Designing an antibody Fv against a WGR domain-containing protein from Lysobacter maris

Target, the WGR domain-containing protein: MAPGKGEHFATRDIYIDYDFEEVTYRWDHRLRRIYVRFYGEIESPGAVPHDNRPFTDALRFGREITRGDYERGFPRG

Starting Fv, with heavy (HC) and light (LC) chains each numbered sequentially: VH: EVQLQQSGPELVKPGASVKMSCKASGYTFTRRRMHWVKQKPGQGLEWIGYINPSDGDTKYNEKFKGKATLTSDKSSSTAYMELSSLTSEDSAVYYCARLSHETYWGQGTLVTVSA VL: DIVMTQSPATLSVTPGDRVSLSCRASQSIGSALHWYRQKSHESPRLLIKYASTLESGIPSRFSGSGSGSDFTLSINSVEPEDVGVYYCQNSANYPITFGSGTKLEIK

Modelled complex:
Amino acid sequence: MAPGKGEHFATRDIYIDYDFEEVTYRWDHRLRRIYVRFYGEIESPGAVPHDNRPFTDALRFGREITRGDYERGFPRG
Amino acid sequence: EVQLQQSGPELVKPGASVKMSCKASGYTFTRRRMHWVKQKPGQGLEWIGYINPSDGDTKYNEKFKGKATLTSDKSSSTAYMELSSLTSEDSAVYYCARLSHETYWGQGTLVTVSA
Amino acid sequence: DIVMTQSPATLSVTPGDRVSLSCRASQSIGSALHWYRQKSHESPRLLIKYASTLESGIPSRFSGSGSGSDFTLSINSVEPEDVGVYYCQNSANYPITFGSGTKLEIK
Repeated sequence: MAPGKGEHFATRDIYIDYDFEEVTYRWDHRLRRIYVRFYGEIESPGAVPHDNRPFTDALRFGREITRGDYERGFPRG
Repeated sequence: EVQLQQSGPELVKPGASVKMSCKASGYTFTRRRMHWVKQKPGQGLEWIGYINPSDGDTKYNEKFKGKATLTSDKSSSTAYMELSSLTSEDSAVYYCARLSHETYWGQGTLVTVSA
Repeated sequence: DIVMTQSPATLSVTPGDRVSLSCRASQSIGSALHWYRQKSHESPRLLIKYASTLESGIPSRFSGSGSGSDFTLSINSVEPEDVGVYYCQNSANYPITFGSGTKLEIK
């Protein structure tokens, strides 16, 4: 189950892979911002809103990944 | 605008193979999986599998392993599905579809297997 | 594999009726459930994604509800253009699976 509790979000950055939608997300806990990186792309400029529905779905259906995984990008190959 | 243009209808004999195409436009072909779905006349939808055009990786519904083969050609932005050892059970409309990020369906390719 | 069960198989209605279509998953899929309508001789058209999010361009008379394993598509006032077969789709796990469909007809 992906992380979804507020205490995690206050204390560390969180990286999520949502394979079904071919997208990854980065939570910046210091800036309190959400960034998106689609498969095969670099991280998109600008943050997305906190109530972003695809991010909320990623929290429920995706899996947590490492910073290294996020920075190397998806798909692996 | 995104479009998935599929090849025309096929009339084929039992035991033969058929290969159909799905040409993508309006987005970067290599960045999204292409899915294939079967629909027999008057019946529901069955997922066949997908191909990832960036690296050729495939995932198949177990029911279609050995029946369907998915390939793609990056240079023409075209995905292909080949069906082998055709029987009357393979008579159906076959759709290609992009199902991640945004959803798009091709118009379907009718395959009729007739003696 | 996650089995998607739809009911009723056929629903015959009069324009203006409020209708509800049922979809049940054989195990919990959270809200990872999509609804399509397929008109005769056309490709499926996405209506609702993730149980309750109305797709752009779809009339507001369509709505979706449910989570876990029980889902409902509602049309609050059926119009003649709504005839077709409605499918639910599991989007939580591979293989992707669809329900058997509910055919909506006008009397």

The structures and binding effects described here may be plausible, but all are computed predictions and none is measured.

Trial 1. Problem: If HC R31->N, in CDR-H1, were the only difference from the starting design, would binding remain the same? Solution: No, it is predicted to increase. The arginine lies against target E41 and forms a salt bridge with it, whereas the asparagine rests on target G40. New packing appears between HC R32 and target E22, HC S54 and target P75, and LC S31 and target R53. The shorter side chain may let the Fv settle more closely, repaying the lost charge pair. This variant becomes the working design.

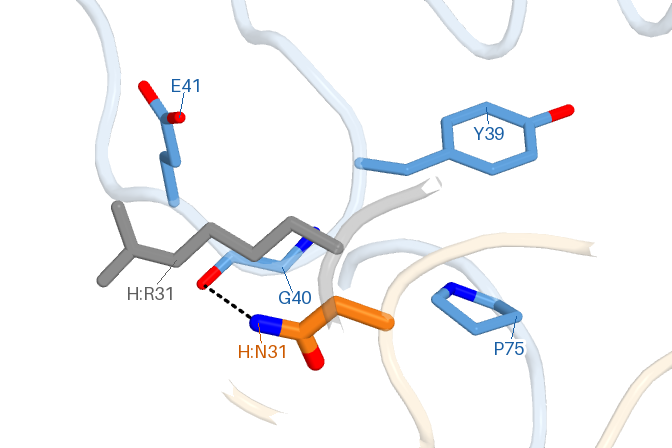
HC R31->N near target Y39, G40, E41 and P75, with the old side chain gray, the new one orange and target residues blue. Only one of the repeated predictions is pictured each time, with dashes for its possible hydrogen bonds; the discussion ignores those that don't recur across predictions.

Trial 2. Problem: Is LC N93->I, in CDR-L3, likely to harm binding? Solution: No, it is predicted to be neutral. The asparagine only grazes target F20, while the isoleucine packs against target F61. A hydrophobic side chain suits this aromatic surface, but the contact alone brings no clear gain, and the mutation is not kept.

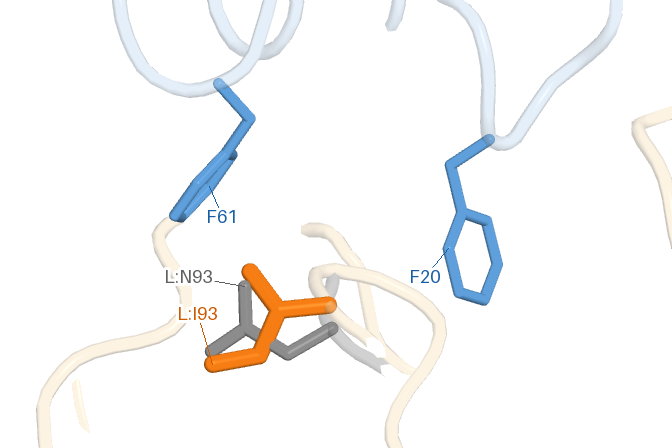
LC N93->I beside target F20 and F61.

Trial 3. Problem: Good or bad for binding: HC R32->Q / LC I29->Q / LC Y50->T? Solution: Neither, by prediction. HC Q32 keeps the hydrogen bond to the backbone of target Y39 but loses the salt bridge to target E41. LC T50 still meets target R53 and P54 but no longer reaches E21, and LC Q29 stays at the fringe. A new hydrogen bond from HC H101 to target E41 may offset the losses. The working design stands.

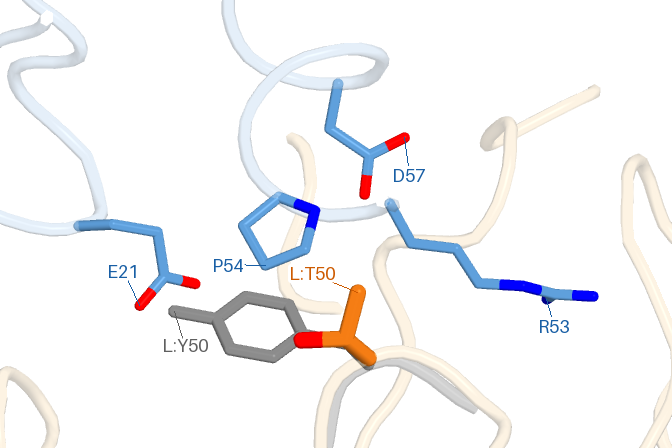
LC Y50->T with target E21, R53, P54 and D57.

Trial 4. Problem: Would the HC N31->Y variant bind better or worse than the working design? Solution: Neither; its computed binding is about the same. Tyrosine lies on target G40 as asparagine does and adds a hydrogen bond to that residue's backbone. There seems to be room for a ring here but little reward for it, so HC N31 stays.

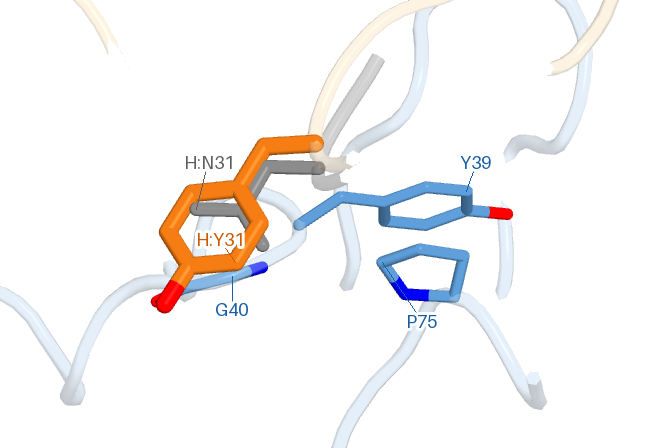
HC N31->Y near target Y39, G40 and P75.

Trial 5. Problem: The budget covers only variants that improve binding. Does LC Y94->F, in CDR-L3, qualify? Solution: It does not; predicted binding is flat. Both rings pack against target F20, which suggests that the tyrosine hydroxyl contributes little. The working design keeps its tyrosine.

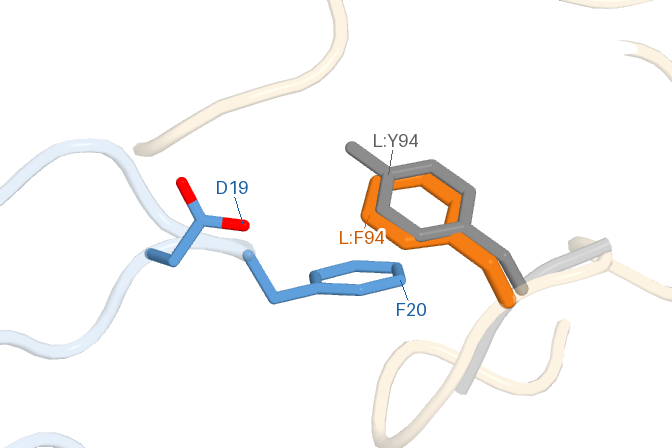
LC Y94->F beside target D19 and F20.

Trial 6. Problem: Is it correct to say that HC N31->L / HC R32->Y / LC A32->M outperforms the working design? Solution: No; it is predicted to underperform by a wide margin. In the working design, HC N31 touches target G40, HC R32 engages target E22, Y39 and E41, and the backbone of LC A32 hydrogen-bonds to target D57. The variant cannot be placed reliably on the target, so its contacts are unknown. Removing a positive charge near acidic residues and adding bulk near target D57 are both possible causes, but neither is isolated. All three mutations are dropped.

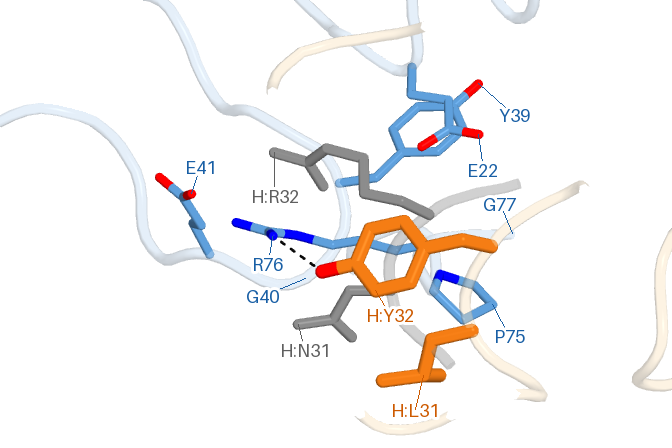
HC N31->L / HC R32->Y with target residues including E22, Y39, G40 and E41.

Trial 7. Problem: If HC R33->I / LC Y50->F / LC A92->F were the only differences from the working design, would binding remain the same? Solution: No, it is expected to fall sharply. Beforehand, HC R33 forms a salt bridge with target D19 and hydrogen-bonds to its backbone, LC Y50 hydrogen-bonds to target E21, and LC A92 fits against target F61. No trustworthy bound structure emerges for the variant. It removes two polar partners of target acids and enlarges a small packing residue, any of which might be responsible. The working design is unchanged.

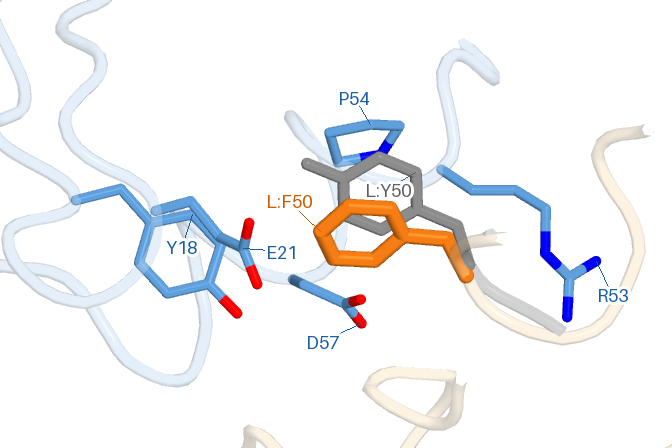
LC Y50->F, with the variant overlaid on the earlier design's pose, near target Y18, E21, R53, P54 and D57.

Trial 8. Problem: Is LC A32->I, in CDR-L1, likely to be harmful to binding? Solution: No, the modelled effect is neutral. The alanine's backbone hydrogen bond to target D57 gives way to isoleucine packing against target F61, apparently an even trade. Extra bulk here is therefore not always damaging, although methionine in trial 6 could behave differently. The alanine is retained.

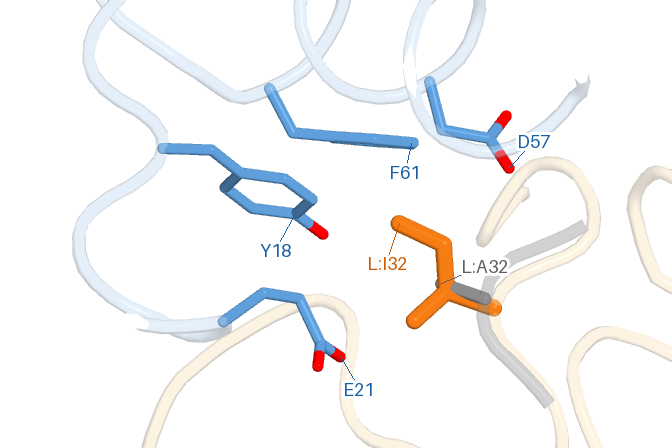
LC A32->I among target Y18, E21, D57 and F61.

Trial 9. Problem: Good or bad for binding: LC S31->K, in CDR-L1? Solution: Bad, according to the prediction. Serine lies against target R53 and hydrogen-bonds to target D57 through both side chain and backbone. Lysine keeps the packing, loses both bonds and brings a positive charge close to that arginine. Repulsion and the missing bonds probably outweigh a new hydrogen bond from LC T53 to target R53. The serine stays.

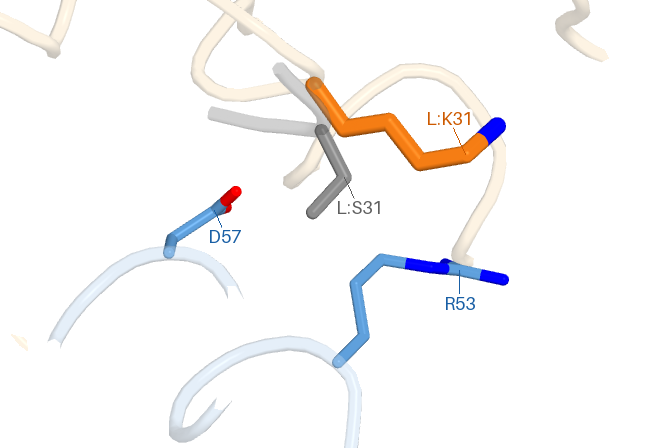
LC S31->K beside target R53 and D57.

Trial 10. Problem: Would HC R33->K, in CDR-H1, make the working design bind better or worse? Solution: Better, as computed. Lysine preserves the salt bridge to target D19, the hydrogen bond to that residue's backbone and its own backbone bond to target E22. Where arginine packs against E22, lysine forms a salt bridge, and neighboring HC R32 gains one to E22 too. The more compact charged group seems to fit better between the two target acids. HC K33 is carried forward.

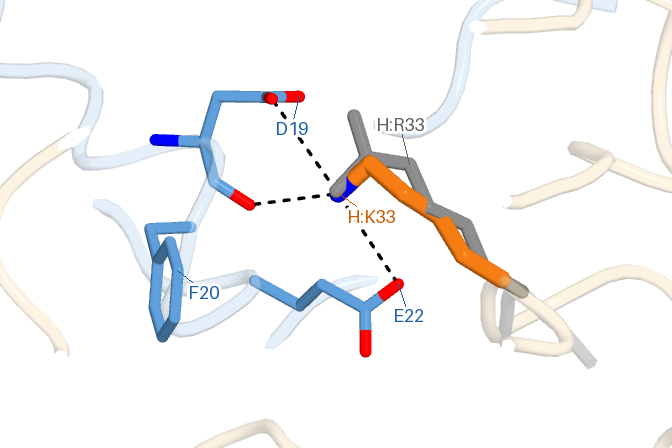
HC R33->K with target D19, F20 and E22.

Trial 11. Problem: Only variants that improve binding are worth the budget. Does HC L99->Y, in CDR-H3, qualify? Solution: It does not; predicted binding drops steeply. Leucine merely brushes target F20, and tyrosine makes no consistent contact. Elsewhere, HC H101 loses its hydrogen bonds with target E21, and HC R32 its salt bridge to target E22. The larger ring may distort the loop, which would explain why a residue with so little contact matters. The leucine is kept.

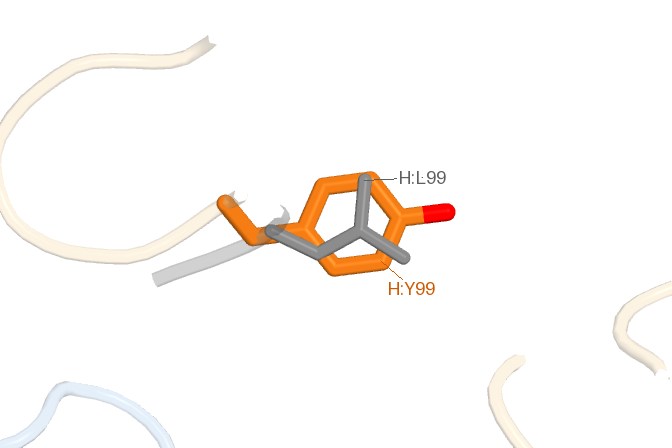
HC L99->Y, with no target residue near enough to be drawn.

Trial 12. Problem: Is it correct that the HC S100->T variant, altered in CDR-H3, outperforms the working design? Solution: No; its predicted binding is weaker. Both residues nestle against target E21 and E22 and hydrogen-bond to E22, so the direct contacts do not explain the result. Although LC S91 gains a hydrogen bond to target E21, HC H101 loses its backbone bond to that residue, HC R32 its salt bridge to target E22, and LC S28 its bond to target R60. The added methyl may nudge the interface out of register. HC S100 remains.

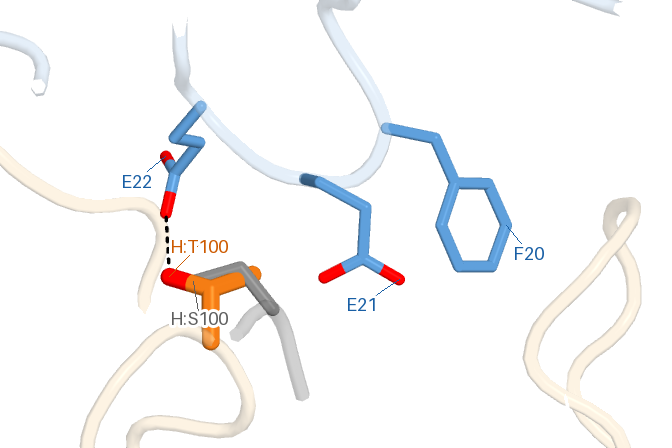
HC S100->T beside target F20, E21 and E22.

Trial 13. Problem: If LC Y94->D were the only difference from the working design, would binding remain the same? Solution: No, a large decrease is predicted. Aspartate hardly reaches target F20, which the tyrosine packs against. HC R32 loses its salt bridge to target E22 and HC H101 its bonds with target E21, and new hydrogen bonds from LC G66 to target R53 and LC S91 to target E21 do not compensate. Since phenylalanine is tolerated in trial 5, the position appears to need a nonpolar surface that a short, charged side chain cannot supply. The mutation is discarded.

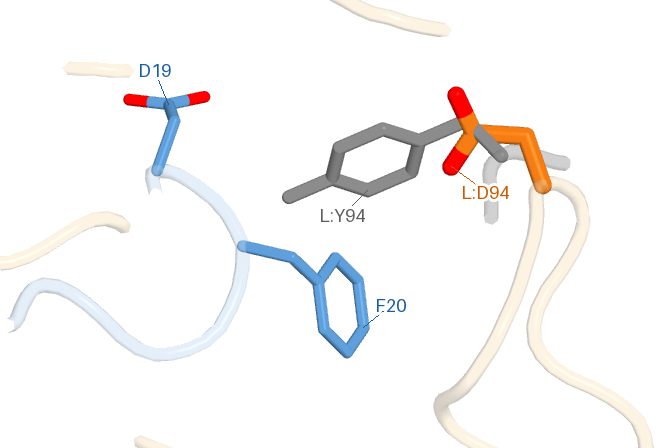
LC Y94->D near target D19 and F20.

Trial 14. Problem: Is LC S91->G, in CDR-L3, likely to harm binding? Solution: Yes, it is predicted to be harmful. Serine sits against target F20, whereas glycine only skims target Y18, F20 and E21. Hydrogen bonds also disappear between HC H101 and the backbone of target E21, LC S28 and target R60, and the LC S31 backbone and target D57. Glycine may leave a gap and loosen the loop, and it is not adopted.

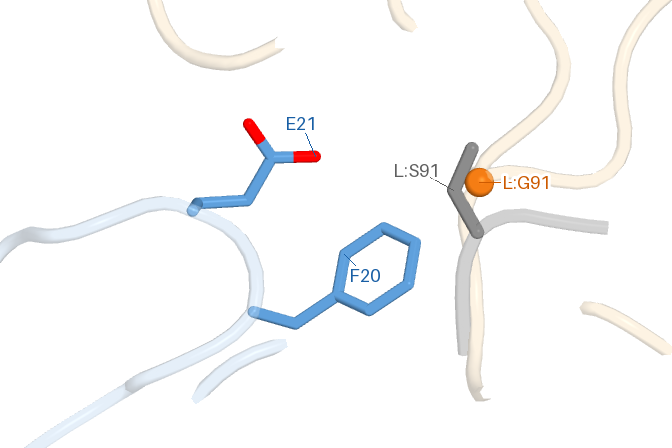
LC S91->G beside target F20 and E21.

Trial 15. Problem: Good or bad for binding: LC S91->Q / LC N93->I / LC Y94->F? Solution: Good, by prediction. LC Q91 keeps the contact with target F20 and extends to target E21, packing against it and forming a hydrogen bond. The backbones of LC Q91 and A92 now bond to target Y18, LC I93 meets target F61, and LC F94 still covers target F20. In exchange, LC S31 loses its backbone bond to target D57 and LC Y50 its packing against target R53. The isoleucine and phenylalanine are each neutral in an earlier working design, but glutamine is not tested alone, so the gain belongs to the combination. All three enter the working design.

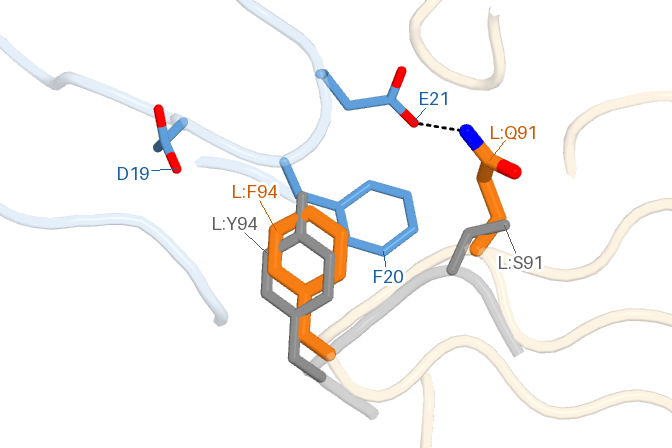
LC S91->Q / LC Y94->F with target D19, F20 and E21.

Trial 16. Problem: Would LC S28->D / LC Y50->I / LC Q91->S bind better or worse than the working design? Solution: Neither; modelled binding is about equal. LC positions 50 and 91 both give up their hydrogen bonds and packing with target E21. Meanwhile, LC D28 forms a salt bridge with target R60, LC I50 lies against target R53 and P54 with a backbone bond to R53, and LC S31 regains its backbone bond to target D57. Gains and losses plausibly cancel, and the working design stands.

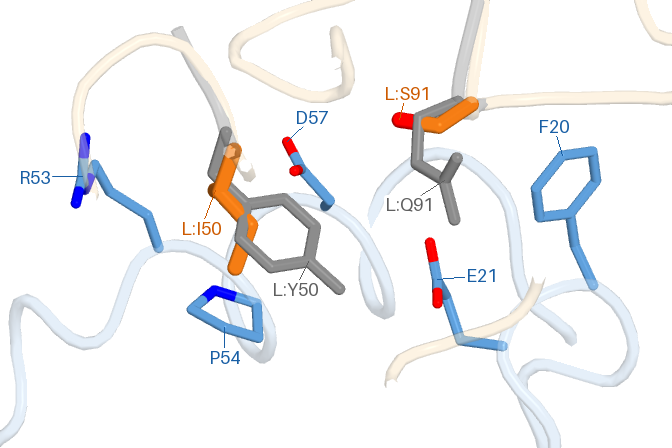
LC Y50->I / LC Q91->S with target F20, E21, R53, P54 and D57.

Trial 17. Problem: With funds only for variants that improve binding, does HC N31->M / LC A92->W / LC I93->D qualify? Solution: It does not; predicted binding goes down. HC M31 packs against target G40 and P75, which the asparagine by now only brushes. LC W92 still touches target F61 but lacks the backbone bond to target Y18, and LC D93 gives up the F61 contact. Hydrogen bonds from LC S28 to target R60 and LC S31 to target D57 also go. Bulk and charge may sit poorly on this aromatic patch, though no single mutation can be blamed. None is kept.

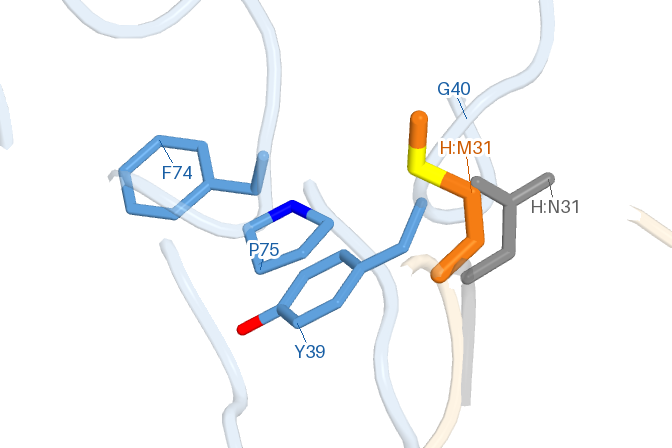
HC N31->M near target Y39, G40, F74 and P75.

Trial 18. Problem: Is it correct to say that LC A92->P, in CDR-L3, outperforms the working design? Solution: No; it is predicted to underperform. Proline touches target Y18 and F20 as well as F61, but the alanine's backbone hydrogen bond to Y18 disappears, and LC Q91 no longer packs against target E21. Proline has no amide hydrogen and restricts the backbone, which may cost more than the added packing returns. The alanine stays.

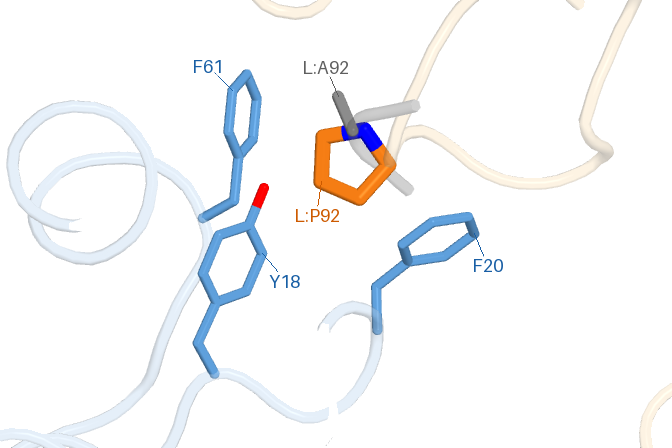
LC A92->P among target Y18, F20 and F61.

The best design overall comes from trial 15 and carries HC R31->N / HC R33->K / LC S91->Q / LC N93->I / LC Y94->F. It is predicted to bind far better than the starting design, with a confidently modelled interface.

Its sequence: VH: EVQLQQSGPELVKPGASVKMSCKASGYTFTNRKMHWVKQKPGQGLEWIGYINPSDGDTKYNEKFKGKATLTSDKSSSTAYMELSSLTSEDSAVYYCARLSHETYWGQGTLVTVSA VL: DIVMTQSPATLSVTPGDRVSLSCRASQSIGSALHWYRQKSHESPRLLIKYASTLESGIPSRFSGSGSGSDFTLSINSVEPEDVGVYYCQNQAIFPITFGSGTKLEIK

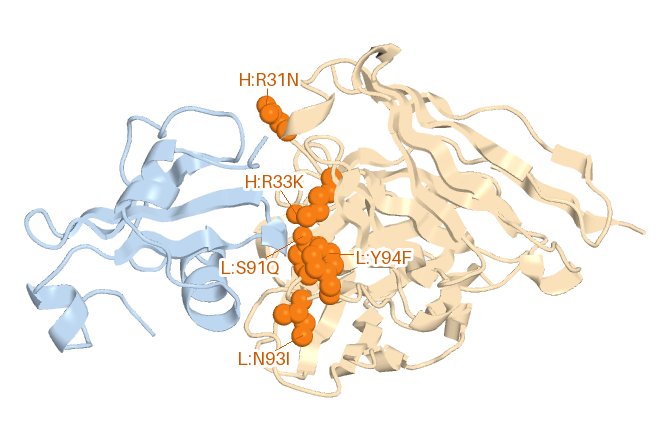
The whole final complex, with the target pale blue, the binder pale orange and side chains that differ from the start as orange spheres.

Against the target's acidic D19, E21, E22 and E41, the predictions favor well-placed positive charges and hydrogen bonds. HC K33, preferred to arginine, spans target D19 and E22, while HC R32 spans target E22 and E41. HC S100 bonds to target E22, and HC H101, LC Y50 and LC Q91 surround target E21, although some of these contacts can be traded for others. At HC 31, uncharged asparagine or tyrosine is favored over arginine.

Against the target's aromatic Y18, F20 and F61, the predictions favor a ring at LC 94, nonpolar packing from LC A92, I93 and I96, and a CDR-L3 backbone free to hydrogen-bond to Y18. Near target R53, D57 and R60, serines at LC 52, 31 and 28 supply the respective hydrogen bonds.

The predictions disfavor lysine at LC 31, aspartate at LC 94, glycine at LC 91 and proline at LC 92. They also caution against enlarging HC L99 or S100, where the cost appears in lost contacts elsewhere in the interface.